# Interface mutations in a nanobody designed against an Owenia fusiformis MIF4G protein

Target, a MIF4G domain-containing protein from Owenia fusiformis (possibly a single domain): MTKGRQFELTLSEIDLESYIPEAQPYILQALEDPKSVGRVILIEVANTIVNRAWEDKGYNGTAAKICSQICEKEFQAEKHDVIPTYAFRNGLIHQLTLLYDDREEMRATNIDYWVSFVQFQAGLFDLVKDSTGSGLTTITNILYDCLEDLAKPPCIHNSKEAVALWTILTSIGYNLSKDSPQRMQKLMVILRESFLSQKTNTKTRDILLNIIELNAGGWKMSSALESYYFNIIAL

Starting nanobody: QVQLVESGGGLVQAGGSLRLSCAASGFTSRFYILYWYRQAPGKEREWVAAIISIDDSTEYADSVKGRFTISRDNAKNTVYLQMNSLKPEDTAVYYCYVRRFREYWGQGTQVTVSA

This is the structural model for those sequences.
Amino acid sequence: MTKGRQFELTLSEIDLESYIPEAQPYILQALEDPKSVGRVILIEVANTIVNRAWEDKGYNGTAAKICSQICEKEFQAEKHDVIPTYAFRNGLIHQLTLLYDDREEMRATNIDYWVSFVQFQAGLFDLVKDSTGSGLTTITNILYDCLEDLAKPPCIHNSKEAVALWTILTSIGYNLSKDSPQRMQKLMVILRESFLSQKTNTKTRDILLNIIELNAGGWKMSSALESYYFNIIAL
Amino acid sequence: QVQLVESGGGLVQAGGSLRLSCAASGFTSRFYILYWYRQAPGKEREWVAAIISIDDSTEYADSVKGRFTISRDNAKNTVYLQMNSLKPEDTAVYYCYVRRFREYWGQGTQVTVSA
């Protein structure tokens, strides 16, 4: 497998000094050689990165890049093992599952935490790949579960959540549909139901219509159409 | 509502054994990492052991390796810490801890190891 996408992760971007001092050397060690880090410590590194991802909306993209690099190093180090552990990847997936179960408390505490959590998972879908270049099945399934929650009440009635849904789907909707066409069809049924609801306001209705039309058109939009919908939804 | 309740603490002579229990309730997920921490008088709370609920994999602090064993009973939603070959320096309040979106601590159970 070759990476279809290159990114550079700098020490400045990682912003290591914002992590607690005890975590800093382990984050660096995990980025360089995750196999040299103990299983429980790798899980704690995953938890620390994930916690920062949902807590700090501006960092969720960086967090996804860090996770992608650690997962890739881990895969390369273990791919020839008789019984690979993939401790970081599995710890990451476990943490996502735990946080998804707590999503209602997360949302009630601060909607930005919940939105950042979903955005982080979209970044993971985009950057963390299996050997065939596809997204990891468990990450993809949790992401679809989050998107379905965003697409129905009460989340769809909140403008931040509706815009987050639109932003994610305009960015990765093609790849999500290609990866899991039946999950995308289910999501479109939910979006259509929310579009037809009497409670749905005009801005949200425009967002939902745009997403439904993008899916029907194969997630391709002309520059003129893209400018038109951006002006309606962003304003 | 998530609740963690420790039990099994007490007074024991050096070289003796105790088994602590942590009963967990109010969790909706089958997945958790449960930690044991301890805090001696005048010291900071320190990590002791951890168990991952999915595959029961475990890890221990160097100070307790070979003496303590963490285990889990799925049917009772309970985690145990078997403490053997106890030393006076193991004297502390022992806490179970789970972190999800929020942190959850038990109330603690006192372990006292006499010389």

The site is a helical surface of the target, with Val40 and Ile43 on one side, His94 and Leu98 toward the middle, and acidic Asp101, Asp102 and Glu105 near Trp54 and Tyr113 on the other. Numbering is sequential along each chain, not by an antibody scheme. All structures and binding effects here are inferred by computation, not observed.

## 1. T28N

The predicted effect of T28N, in CDR1, is neutral. Binder Thr28 only grazes target Asp101, and Asn28 makes no steady contact. The starting sequence remains the working design.

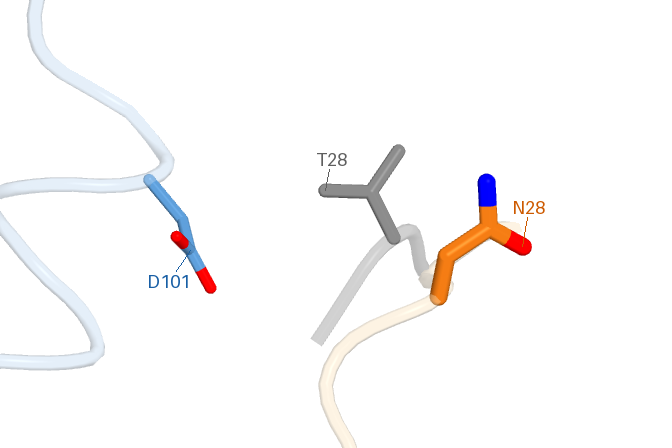
T28N beside target Asp101, with the old side chain gray, the new one orange and target residues blue. Only one of the repeated predictions is pictured each time, with dashes for its possible hydrogen bonds; a bond that most other predictions lack is treated as absent in the text.

## 2. S29N and F101R

Combining S29N in CDR1 with F101R in CDR3 has a strongly negative predicted effect. Binder Ser29 normally hydrogen-bonds to target Asp101, while Phe101 nestles among target Trp54, Asp102, Glu105, Met106, Thr109 and Tyr113. The variant cannot be placed reliably. Arginine plausibly suits this partly hydrophobic pocket poorly, but neither mutation is isolated.

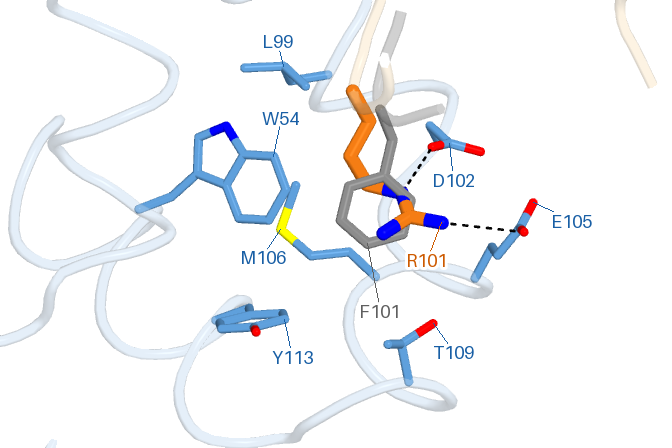
F101R among target Trp54, Asp102, Met106 and Tyr113.

## 3. F31Y

With F31Y in CDR1, the variant outperforms the working design in silico. Both rings rest against target Thr97, so the contacts do not explain the benefit of the added hydroxyl. Tyr31 is carried forward.

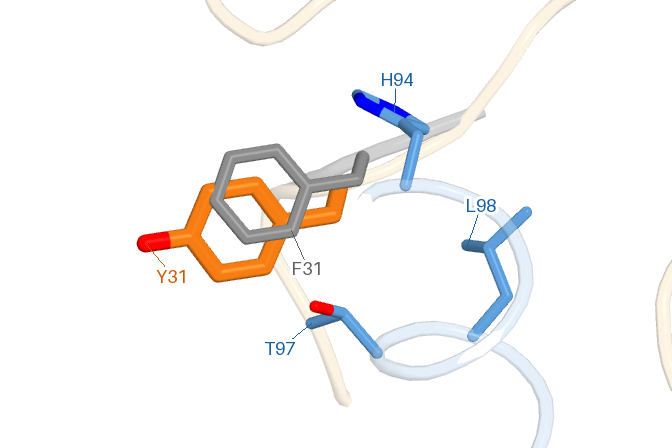
F31Y near target His94, Thr97 and Leu98.

## 4. Y31F, I52V, R99K and F101Y

This variant reverts Y31F and adds I52V, R99K and F101Y, and it underperforms severely in silico. In the working design, Ile52 of CDR2 brushes target Arg39, Ile43 and His94, Arg99 of CDR3 forms a salt bridge with target Glu44, and Phe101 fills its pocket. No dependable pose emerges, leaving the cause unresolved.

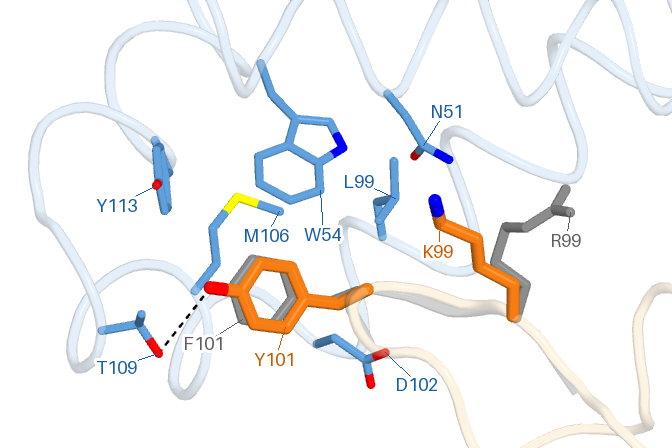
F101Y and R99K with target Asn51, Trp54, Asp102 and Tyr113.

## 5. Y32K

Y32K, in CDR1, has a negative predicted effect. Binder Tyr32 only skims target Leu98, whereas Lys32 lies against Ile43, Gly91 and His94 and hydrogen-bonds to Asn47 and the Gly91 backbone. Elsewhere, packing is both gained and lost, and binder Arg99 loses its salt bridge. These rearrangements, or the cost of partly burying a charge, may outweigh the new bonds.

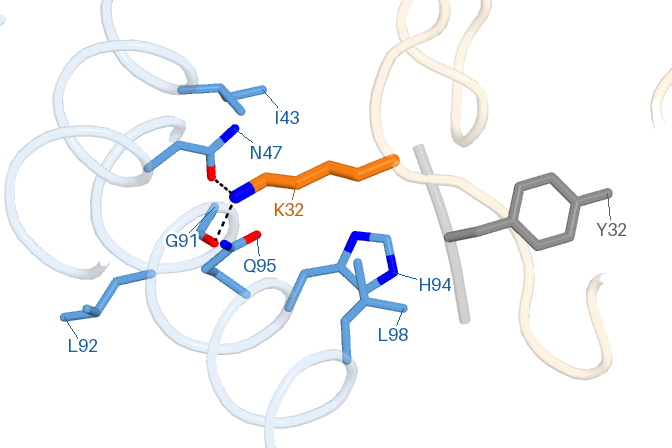
Y32K with target Ile43, Asn47, Gly91 and His94.

## 6. Y31F, Y32N, D55N and R99S

Together, Y31F, Y32N, D55N and R99S have a positive predicted effect, and all enter the working design. The pose shifts. Unlike the loosely engaged tyrosine, Asn32 hydrogen-bonds to target Asn47, Gln95 and the Gly91 backbone while packing against His94. Phe31 bonds through its backbone to target His94, replacing the Thr97 contact.

Position 55 of CDR2 stays peripheral, and Ser99 gives up the salt bridge to target Glu44. A neutral amide that both donates and accepts hydrogen bonds seems well matched at position 32, although its contribution is not isolated.

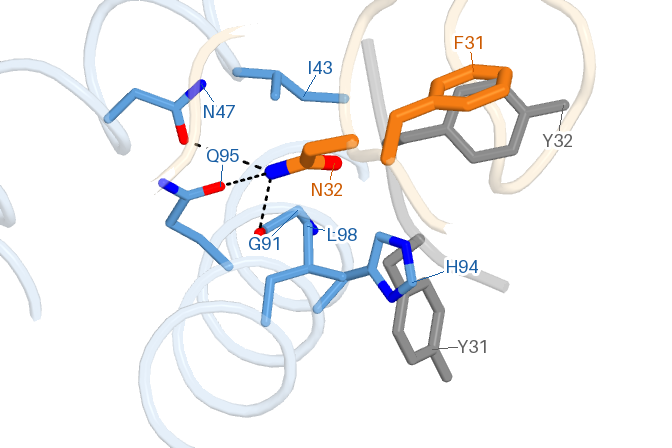
Y32N and Y31F near target Asn47, Gly91, His94 and Gln95, with the old binder laid onto the new pose.

## 7. T28N and S99R

The variant carrying T28N and S99R outperforms the working design in silico and replaces it. Where Thr28 has no stable partner, Asn28 packs against and hydrogen-bonds to target Asp101. Like Ser99, Arg99 lightly contacts target Gln95, and it also reaches Asn51 and Trp54. Several CDR2 contacts disappear. Since T28N alone is neutral in variant 1, any benefit from it may depend on the shifted pose or on Arg99.

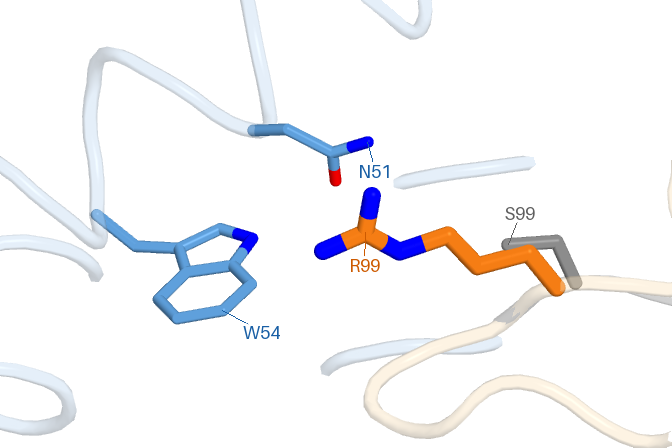
S99R beside target Asn51 and Trp54.

## 8. I52K and N55D

For I52K with N55D, both in CDR2, the predicted effect is strongly negative. Binder Ile52 normally sits against target Val40 and Ile43, while Asn55 hardly reaches Arg39. The variant has no trustworthy pose, but lysine's charge is a likely mismatch for that aliphatic patch.

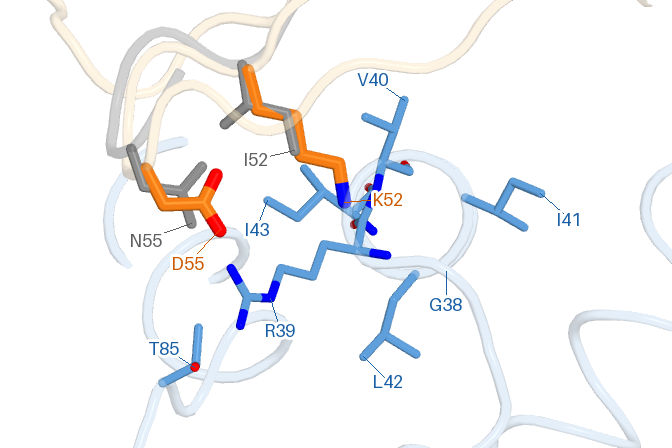
I52K and N55D near target Arg39, Val40 and Ile43, with the variant laid onto the earlier design's pose.

## 9. I52V and N55D

For I52V with N55D, the predicted effect is positive, and both are kept. Val52 preserves the packing against target Val40 and Ile43, Asp55 remains marginal to target Arg39, and binder Ile54 regains contact with target Asn90. Only position 52 separates this variant from the preceding one, implicating lysine in that decline. The present gain could come from either mutation.

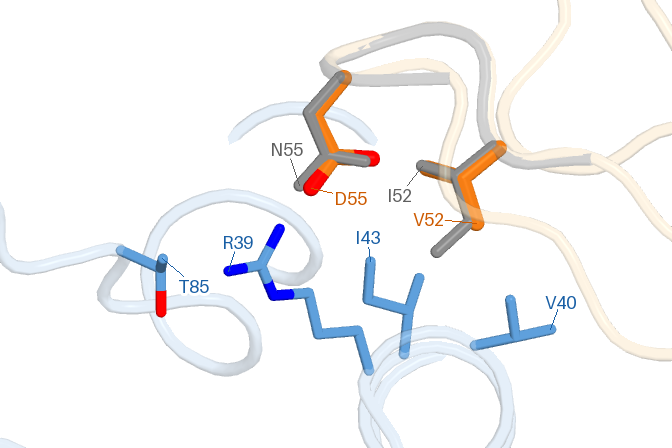
I52V and N55D near target Arg39, Val40 and Ile43.

## 10. R100H

R100H, in CDR3, underperforms in silico. Arg100 forms a salt bridge with target Asp102, hydrogen-bonds to the Leu98 backbone and packs against both residues. His100 keeps only the Leu98 packing, and binder Asn28 loses its hydrogen bond. Histidine is probably too short and too weakly charged to substitute.

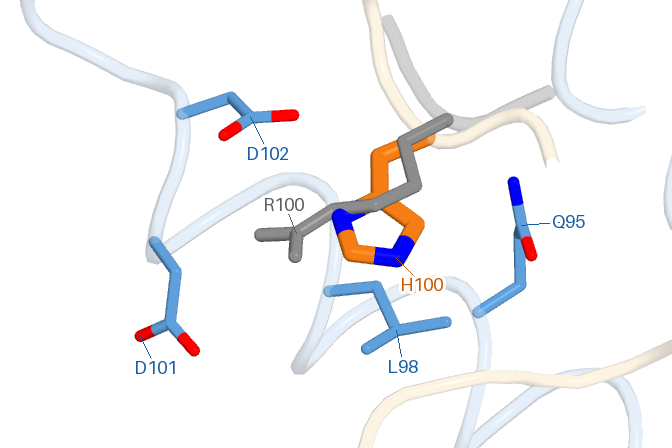
R100H with target Leu98, Asp101 and Asp102.

## 11. N32Y and F101Y

Pairing N32Y with F101Y gives a large negative predicted effect. No reliable complex is modelled. Tyr32 removes the amide that bonds to target Asn47, Gly91 and Gln95, while Tyr101 adds a hydroxyl that the pocket may not accommodate. Both variants containing F101Y fare badly, but it is never tested alone.

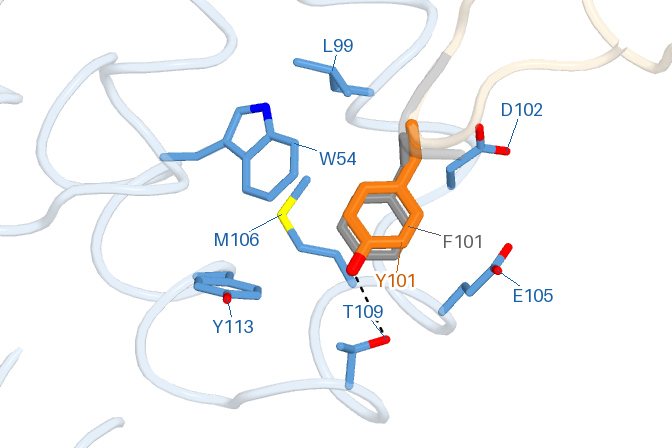
F101Y among target Trp54, Asp102, Met106 and Tyr113.

## 12. F101E

The F101E variant underperforms in silico by a wide margin. Glu101 still touches target Trp54, Asp102 and Glu105 but loses the ring's contacts with Met106, Thr109 and Tyr113, along with the backbone hydrogen bond to Asp102. Its carboxylate lies close to two target acids, so repulsion probably compounds the lost packing.

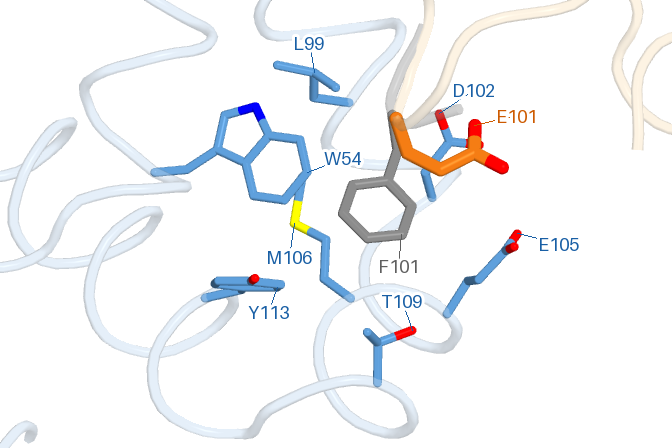
F101E among target Trp54, Asp102, Glu105 and Tyr113.

## 13. R30T and R100K

The joint predicted effect of R30T in CDR1 and R100K in CDR3 is negative. Arg30 packs against target Leu98 and pairs with Asp101, whereas Thr30 merely grazes Leu98. Lys100 retains the salt bridge to target Asp102 but not the bond to the Leu98 backbone. Binder Asn28, Phe31 and Ser53 also lose hydrogen bonds, though Asn32 gains one. Losing either arginine could be responsible.

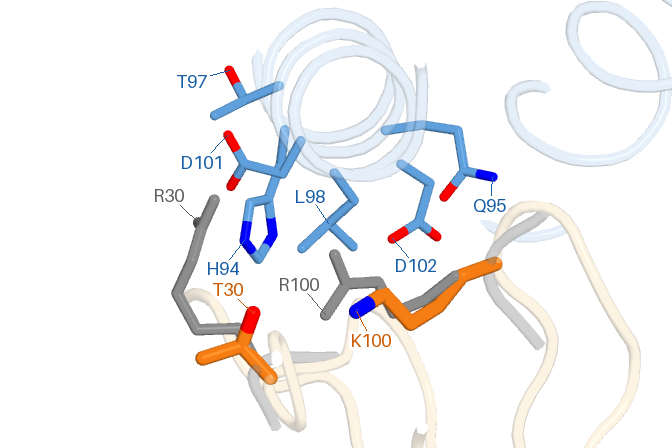
R100K and R30T with target Leu98, Asp101 and Asp102.

## 14. F31R and D55W

With F31R and D55W, the variant markedly underperforms the working design in silico. Arg31 keeps the backbone bond to target His94 and adds a salt bridge to Asp101. Trp55, unlike the peripheral aspartate, lies against target Ile43, Thr85 and Ala87. However, binder Asn28 and Arg30 lose their bonds to Asp101, suggesting that Arg31 displaces existing partners. The bulk of Trp55 may also contribute.

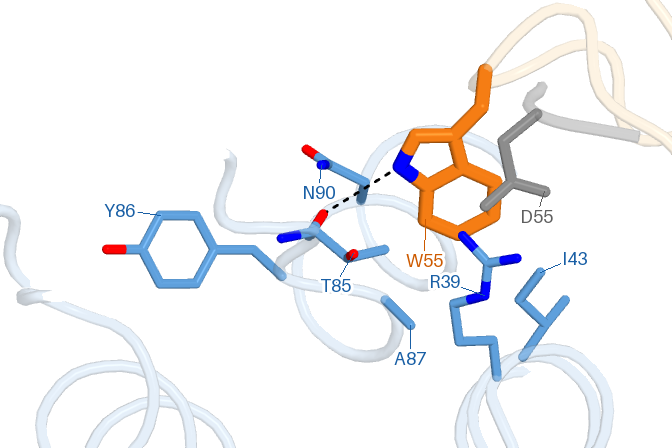
D55W near target Arg39, Ile43, Thr85 and Ala87.

## Final design

Variant 9 is the best overall: QVQLVESGGGLVQAGGSLRLSCAASGFNSRFNILYWYRQAPGKEREWVAAIVSIDDSTEYADSVKGRFTISRDNAKNTVYLQMNSLKPEDTAVYYCYVRRFREYWGQGTQVTVSA

It differs from the start by T28N, Y32N and I52V, far outperforms it in silico, and has a confidently predicted interface.

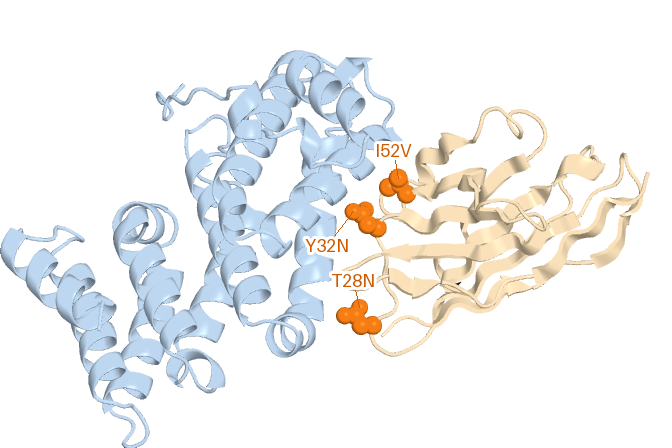
The final complex, with the target pale blue, the binder pale orange and side chains that differ from the start as orange spheres.

## What the target wants from a binder

In CDR3, the predictions favor Phe101 in the target's Trp54, Met106 and Tyr113 pocket, flanked by Arg100 and the never-varied Arg102, which pair with target Asp102 and Glu105. In CDR1, they favor Asn32 bridging target Asn47, Gly91 and Gln95, with Asn28 and Arg30 engaging target Asp101, although this support comes from combined mutations. In CDR2, they favor an aliphatic residue such as Val52 against target Val40 and Ile43.

The predictions disfavor lysine at binder positions 32 and 52, histidine at 100 and glutamate at 101, and every variant that replaces Phe101 falls far behind. Added contacts are not reliably rewarded when they come at the expense of established ones.